Client: My target is thioredoxin domain-containing protein 17 from Endopterygota, and I have a 72-residue minibinder for it. Where is the site?

Target sequence: MVIQHNVKGYEAFTKLVEELESNADGQPIHVLFSGGKDETGASWCPYCVKAEPVVHDALPKAPEKSHFIHVDVGERAYWKDLNCPFRKDPNTHLIFLPTLLRWKSPQRLDGERVSNKDLVEMIFEDED

Starting binder: GIEDLNEEELEIYKKWQEKLVKAYKISKKDSALKKVYYEILKDKKMLKVLAKMNMTPFSFYVIRKILIKKAN

Co-folded model of the target and the binder:
């Protein structure tokens, strides 16, 4: 079964993923980047809301003992700033939310495609 | 979408579609499709076309793979 993590913000994400890289025994790390939720629990990112259950339901397709990280990137204003570190970091280089990727690998899905069950299952199953 | 591409961009897009179709039709192997995917990752012109369509190379590859396998 995949090992699940939840973090909020760029600093927490980079700390976690660096720890996992050191300890993953070559297991893949998949990351879903999502927009945050307000004080009522409502997300500012409707495509993220649609994608989250699709990705969660596909997690059984992820390799055993691999890692899955759900990242809350923060508030809409933070995300829309072109200096947002999730946009500038060459390892994430995010353009759209949601984004589902295999960490430091070319496999990446973004936007409404993260709500497509077949594509999401294929990113978890794709061999390097 | 595809309607946003000019004639040159559309020719590049269709050329790579056809390369995937031909690779699978000859071999019937997923590995042949995967080889074309790795070629796409190195083709700057196709990467720009896919970016204009808001498609990652991986999403192009897996969408085409699904469609090709259903047709065969």
């Amino acid at each position: 079964m995949v090992i699940q993590h939840n973090v909020k913000g760029y600093e927490a994400f980079t700390k976690l993923v660096e720890e996992l890289e050191s300890n993953a025994d070559g297991q893949p790390i998949h990351v879903l980047f999502s927009g945050g939720k307000d004080e009522t629990g409502a997300s500012w990112c409707p495509y993220c809301v649609k994608a989250e259950p699709v990705v969660h339901d596909a997690l059984p397709k992820a390799p055993e003992k691999s890692h899955f990280i759900h990242v809350d990137v923060g508030e809409r204003a933070y995300w829309k700033d072109l200096n947002c570190p999730f946009r500038k970091d060459p390892n994430t280089h995010l353009i759209f939310l949601p984004t589902l990727l295999r960490w430091k690998s070319p496999q990446r899905l973004d936007g409404e495609r993260v709500s497509n069950k077949d594509l999401v299952e294929m990113i978890f199953e794709d061999e390097d | 979408g595809i309607e946003d591409l000019n004639e040159e961009e559309l020719e590049i897009y269709k050329k790579w579609q056809e390369k995937l179709v031909k690779a699978y039709k000859i071999s019937k192997k997923d590995s042949a499709l995967k080889k074309v995917y790795y070629e796409i990752l190195k083709d700057k012109k196709m990467l720009k076309v896919l970016a204009k369509m808001n498609m990652t190379p991986f999403s192009f590859y897996v969408i085409r793979k699904i469609l090709i396998k259903k047709a065969n």

Consultant: Mainly near the target's C-terminus, where Leu109, Leu119, Met122 and Ile123 form a hydrophobic patch between Arg113 and the acidic tail, Asp126 to Asp128. The binder covers it with its fourth helix, including Phe58. Every structure and outcome here is a computed prediction rather than a laboratory measurement.

Client: Call the best binder so far the reference. Does binding go up, down or stay flat with tyrosine 37 to arginine, asparagine 54 to phenylalanine and serine 59 to aspartate?

Consultant: Far down, the predictions say. Binder Asn54 lies against target Phe96 and hydrogen-bonds to Arg113 through backbone, while the other two only graze the target. The mutant has no reliable placement, though a charge at 59, beside target Leu109, may be costly.

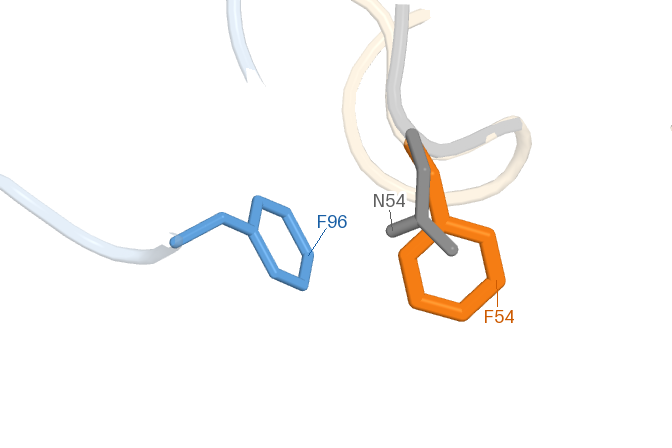
Asparagine 54 to phenylalanine near target Phe96, with the old side chain gray, the new one orange and target residues blue. In every panel, a dashed line is a polar contact in that particular model; the text counts only contacts that most of the models share.

Client: How would binding shift with lysine 34 to glutamine, methionine 53 to leucine and valine 62 to leucine?

Consultant: It would likely weaken greatly, and the docking becomes uncertain. Glutamine cannot keep binder Lys34's salt bridge to target Asp126, and leucine may crowd Val62's place against target Leu119 and Met122. Binder Met53 hardly reaches the target.

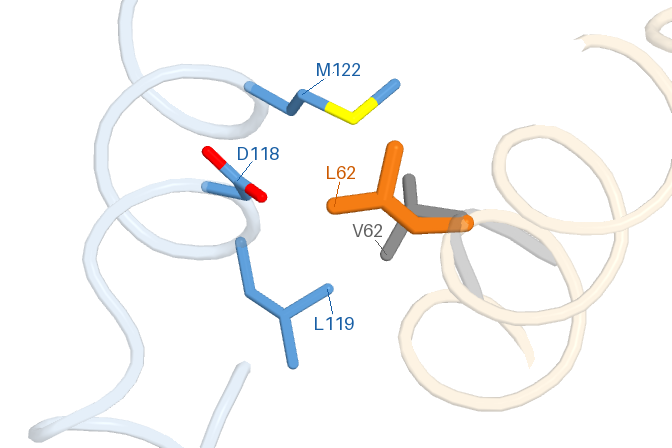
Valine 62 to leucine, overlaid on the earlier pose, near target Asp118, Leu119 and Met122.

Client: Is the mutant with leucine 41 to valine, serine 59 to phenylalanine and lysine 65 to leucine a poorer binder than the reference?

Consultant: Yes, predicted to be far poorer, with no dependable pose. Shorter side chains may lose binder Leu41's contact with target Pro106 and Lys65's with Met122, and a ring may not fit in little Ser59's space.

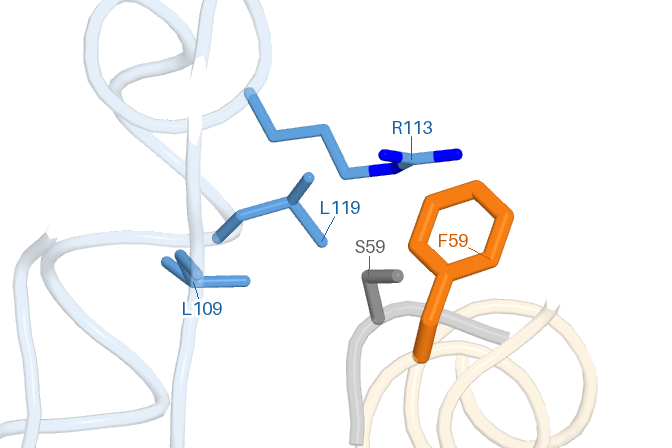
Serine 59 to phenylalanine near target Leu109, Arg113 and Leu119.

Client: Which way does affinity move with tyrosine 38 to glutamate and isoleucine 66 to valine?

Consultant: Steeply downward in the prediction, which finds no convincing complex. Binder Tyr38 brushes target Glu127 and Asp128, which could repel a glutamate. Valine also trims a side chain resting on target Met122.

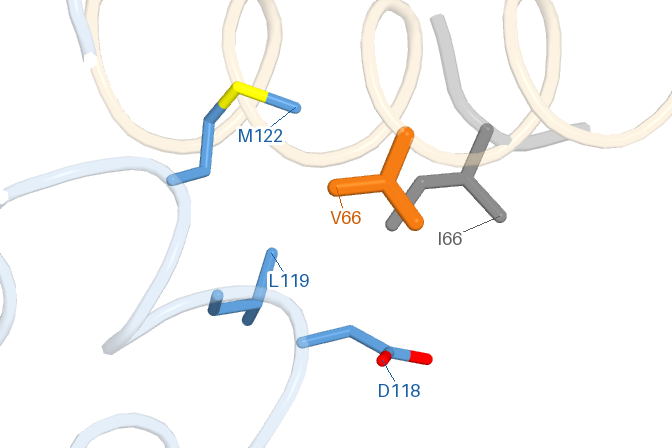
Isoleucine 66 to valine near target Asp118, Leu119 and Met122.

Client: Summarise the effect of glutamate 11 to lysine with tyrosine 38 to lysine.

Consultant: Greatly reduced predicted binding. Position 11 has no lasting target contact either way, and Lys38 only skims target Asp128. Binder Asn54 loses target Phe96 while Ile66 gains Asp118, but these shifts hardly explain such a drop.

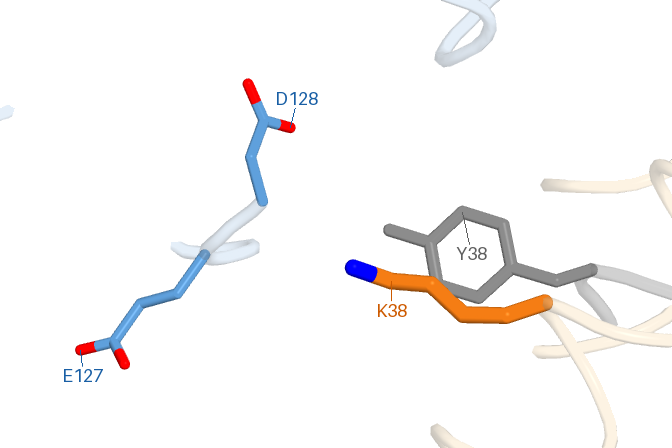
Tyrosine 38 to lysine near target Glu127 and Asp128.

Client: Up, down or flat for lysine 34 to tryptophan with tyrosine 37 to isoleucine?

Consultant: Sharply down, as modelled, and without a settled pose. Tryptophan offers target Asp126 no charge and may also lose the lysine's hydrogen bond to the Glu127 backbone. Isoleucine removes a ring lightly touching target Pro106 and Gln107.

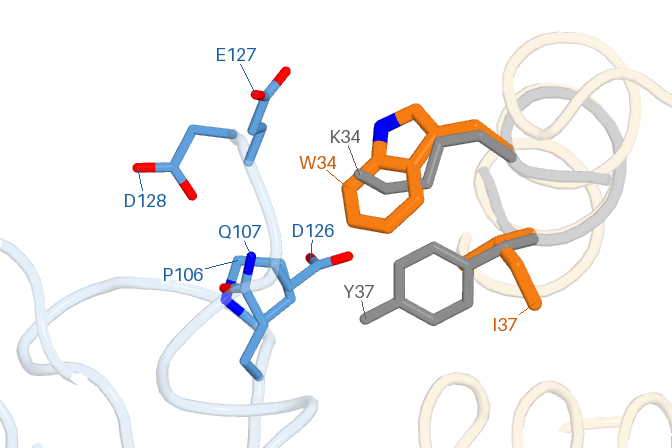
Lysine 34 to tryptophan and tyrosine 37 to isoleucine, overlaid on the earlier pose, near target Pro106, Gln107 and Asp126 to Asp128.

Client: What would tyrosine 38 to lysine with asparagine 54 to histidine do?

Consultant: Binding would probably strengthen, so this becomes the reference. His54 keeps both contacts with target Phe96 and Arg113, Lys38 skims Asp128, and binder Met55 eases away from Arg113. Histidine's ring may suit Phe96, though the mutations are not separated. Lys38 also appears in the previous lysine pair, so its effect may depend on its partner.

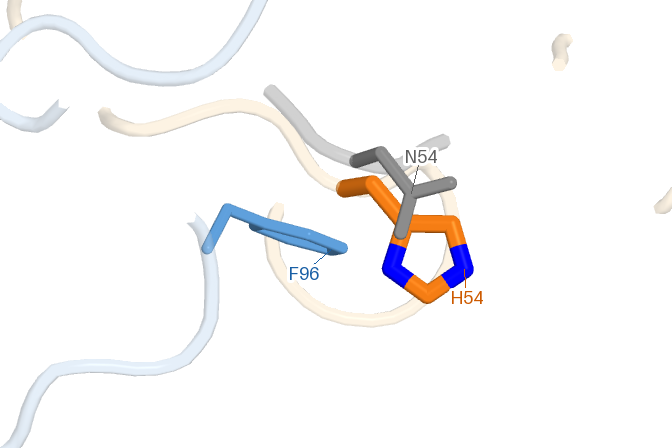
Asparagine 54 to histidine beside target Phe96.

Client: Do lysine 34 to leucine, methionine 55 to asparagine and tyrosine 61 to methionine make a poorer binder?

Consultant: Yes, much poorer by prediction, with no trustworthy docking. Binder Met55 and Tyr61 have only marginal contacts, with target Arg113 and Asp126 respectively, so losing the Lys34 salt bridge is a plausible cause.

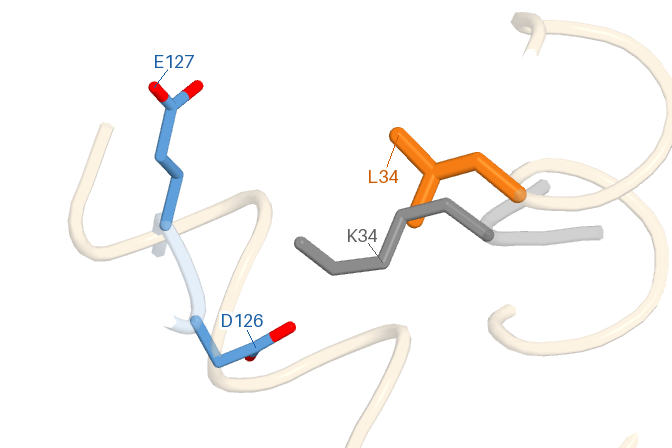
Lysine 34 to leucine, overlaid on the earlier pose, near target Asp126 and Glu127.

Client: Where does affinity head with phenylalanine 58 to histidine and valine 62 to phenylalanine?

Consultant: Far downward, computationally, and the pose is unresolved. Binder Phe58 nestles among target Gln107, Leu109, Ile123 and Asp126. Histidine is probably too polar for the hydrophobic part, and a ring at 62 may collide with target Leu119 and Met122.

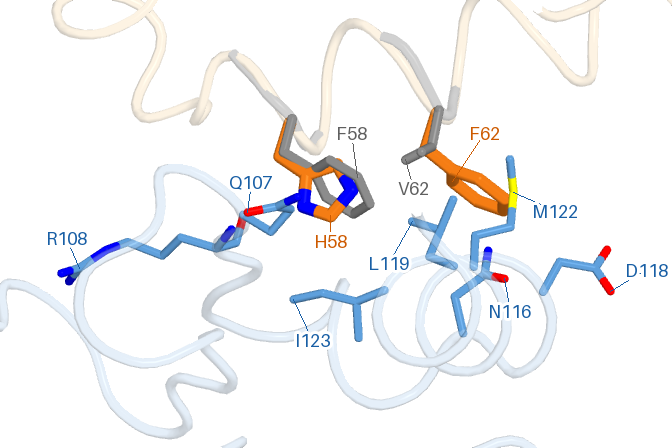
Phenylalanine 58 to histidine and valine 62 to phenylalanine, overlaid on the earlier pose, near target Gln107, Leu119, Met122 and Ile123.

Client: Sum up leucine 41 to methionine, histidine 54 to asparagine and phenylalanine 58 to leucine.

Consultant: Heavily reduced binding is expected, with no clear placement. This undoes His54, alters the contact with target Pro106, and removes the ring at 58. Leucine stays hydrophobic but may underfill the space by target Leu109 and Ile123.

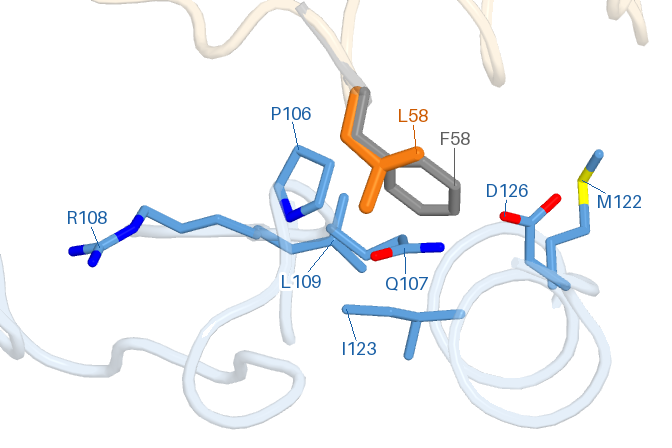
Phenylalanine 58 to leucine, overlaid on the earlier pose, near target Gln107, Leu109, Ile123 and Asp126.

Client: Up, down or flat with tyrosine 13 to leucine, leucine 20 to phenylalanine and valine 62 to alanine?

Consultant: Up in the predictions, and all three carry forward. Ala62 gives up target Leu119 but keeps Met122, while binder Phe58 regains Met122 and Met55 regains Arg113. A smaller residue may let the helix settle closer. Positions 13 and 20, in the first helix, make no consistent target contact but could contribute through the fold.

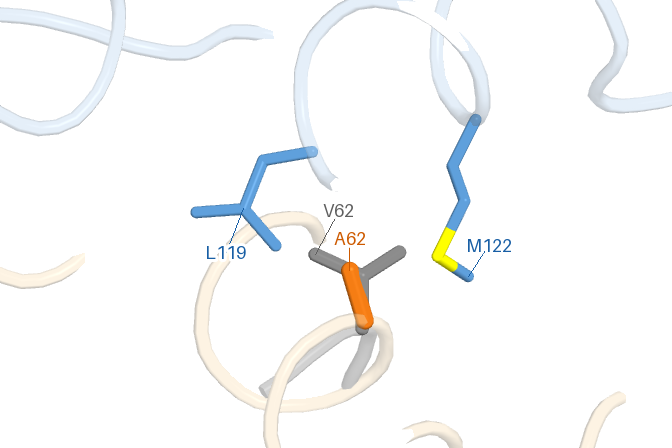
Valine 62 to alanine near target Leu119 and Met122.

Client: How would binding respond to alanine 62 to tyrosine with isoleucine 63 to alanine?

Consultant: It would likely weaken a great deal, leaving no credible pose. Tyrosine adds bulk where alanine already reaches target Met122, and shortening binder Ile63 probably uncovers target Leu119.

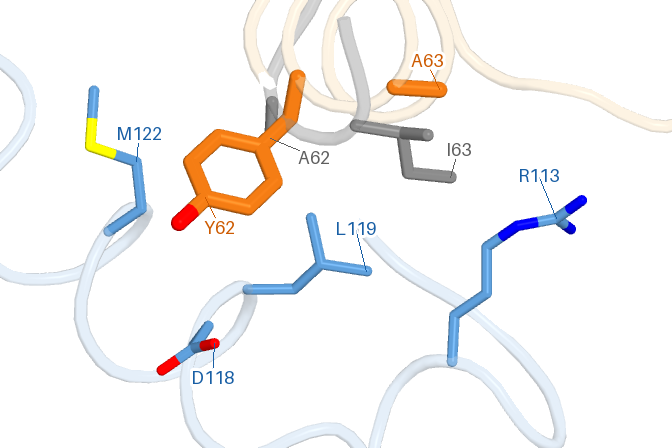
Alanine 62 to tyrosine and isoleucine 63 to alanine near target Arg113, Asp118, Leu119 and Met122.

Client: Is alanine 62 to tryptophan with isoleucine 66 to arginine poorer than the reference?

Consultant: Yes, far poorer as computed, and the binder cannot be placed reliably. Both original residues lean on target Met122. Tryptophan probably overfills the gap, while arginine brings charge to a hydrophobic contact.

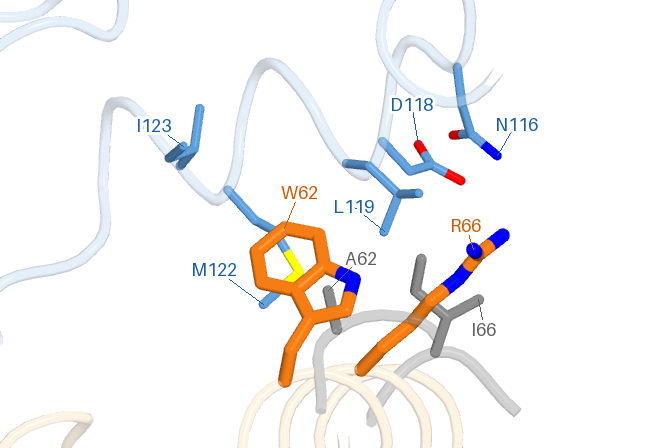
Alanine 62 to tryptophan and isoleucine 66 to arginine near target Asp118, Leu119, Met122 and Ile123.

Client: Which direction does affinity take with tyrosine 37 to tryptophan and methionine 46 to isoleucine?

Consultant: Upward, by prediction, giving a new reference. Where tyrosine only grazes target Pro106 and Gln107, Trp37 lies firmly against both. Broad rings often suit proline, so that is the likelier source, although Ile46, which makes no regular target contact, could help indirectly.

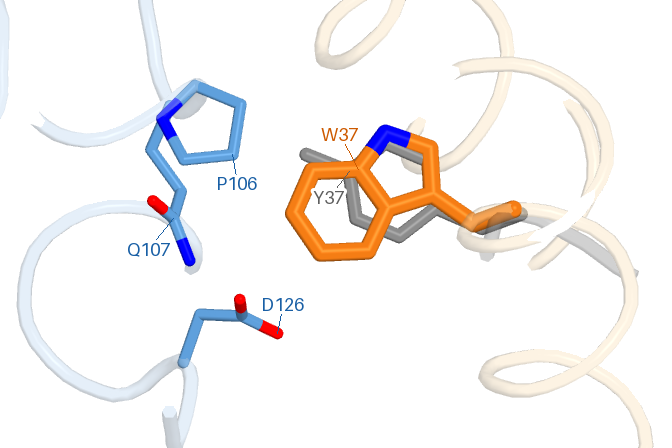
Tyrosine 37 to tryptophan near target Pro106, Gln107 and Asp126.

Client: Summarise histidine 54 to glutamine, tyrosine 61 to glycine and isoleucine 66 to leucine.

Consultant: Much reduced binding is predicted, with the docking in doubt. The ring beside target Phe96 goes, and the side chain on Met122 changes shape. Binder Tyr61 scarcely meets target Asp126, but glycine could loosen the fourth helix.

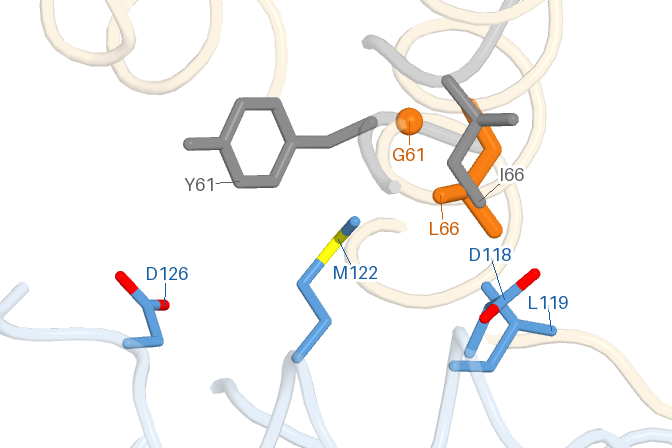
Isoleucine 66 to leucine and tyrosine 61 to glycine near target Asp118, Leu119, Met122 and Asp126.

Client: Up, down or flat for histidine 54 to phenylalanine with lysine 65 to arginine?

Consultant: A long way down, as modelled. Arg65 still touches target Met122, and Phe54 keeps the backbone hydrogen bond to Arg113 but loses Phe96. That suggests a ring alone is not enough at 54, though arginine may share the blame.

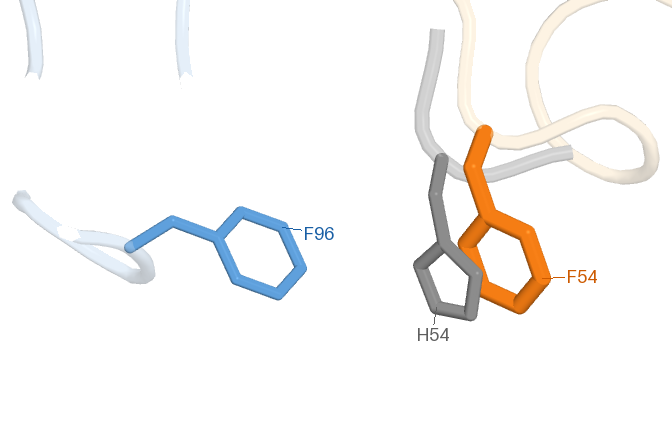
Histidine 54 to phenylalanine near target Phe96.

Client: How would binding change with leucine 41 to arginine and phenylalanine 58 to leucine?

Consultant: It would likely weaken severely, with no firm pose emerging. Arginine puts charge against nonpolar target Pro106, and leucine probably cannot span Phe58's reach from target Gln107 to Asp126.

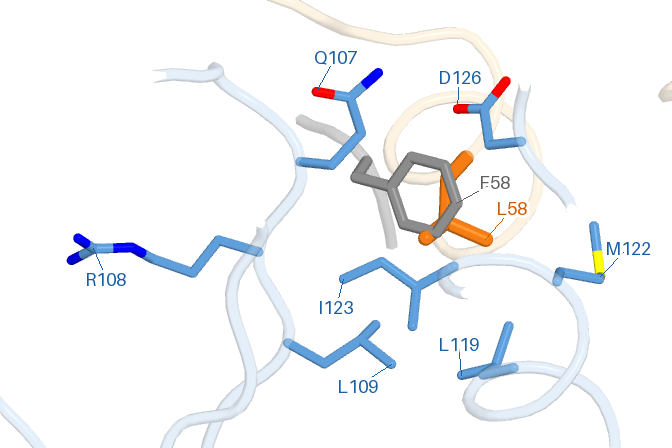
Phenylalanine 58 to leucine near target Gln107, Leu109, Met122, Ile123 and Asp126.

Client: Do lysine 34 to valine, phenylalanine 58 to tyrosine and alanine 62 to valine give a poorer binder?

Consultant: Yes, a far poorer one in the predictions, with placement uncertain. Valine 34 cannot pair with target Asp126, tyrosine may bury a hydroxyl in the hydrophobic patch, and valine 62 restores bulk by Met122.

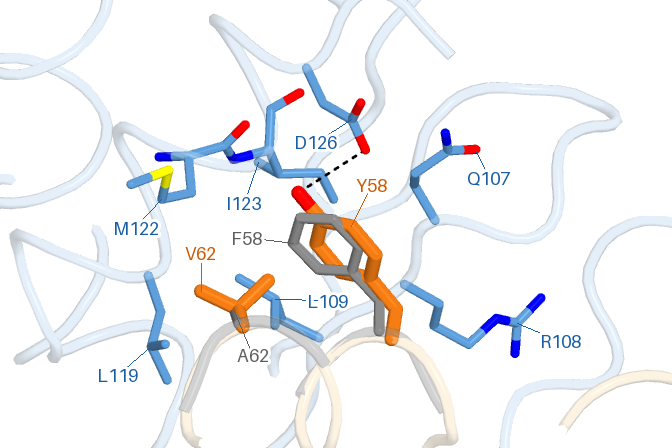
Phenylalanine 58 to tyrosine and alanine 62 to valine near target Leu109, Leu119, Met122 and Ile123.

Client: Which design is best overall?

Consultant: The reference carrying Leu13, Phe20, Trp37, Lys38, Ile46, His54 and Ala62. It is predicted to bind far better than the start, with a confidently modelled interface.

Final binder: GIEDLNEEELEILKKWQEKFVKAYKISKKDSALKKVWKEILKDKKILKVLAKMHMTPFSFYAIRKILIKKAN

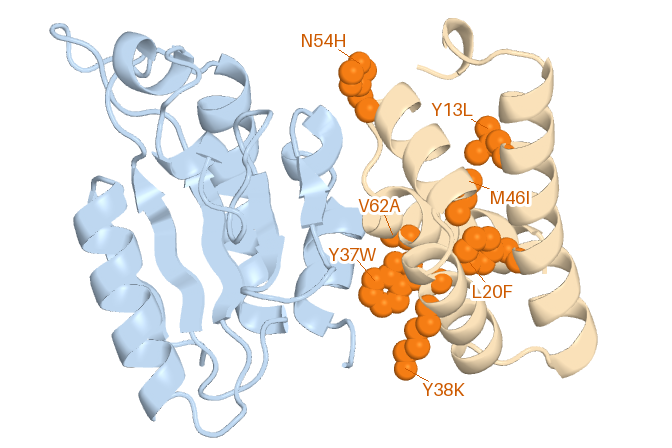
The final complex, with the target pale blue, the binder pale orange and side chains that differ from the start as orange spheres.

Client: So what does this target want from a binder?

Consultant: The predictions favor a close hydrophobic fit: Phe58 against target Leu109, Met122 and Ile123, Ile63 on Leu119, and a small Ala62 joining Ile66 and Lys65 around Met122. At the edges, they favor binder Lys34 pairing with target Asp126, and Trp37 and Leu41 covering Pro106. In the binder's loop, His54 meets target Phe96 and Arg113, Met55 touches Arg113, and Thr56 hydrogen-bonds to the Arg108 backbone.

Every mutant combines mutations, so individual preferences are inferences. With that caveat, the predictions argue against replacing Phe58, removing the charge at 34, adding bulk at 62, putting bulk or charge at 59, or facing the target's acidic tail with another acid.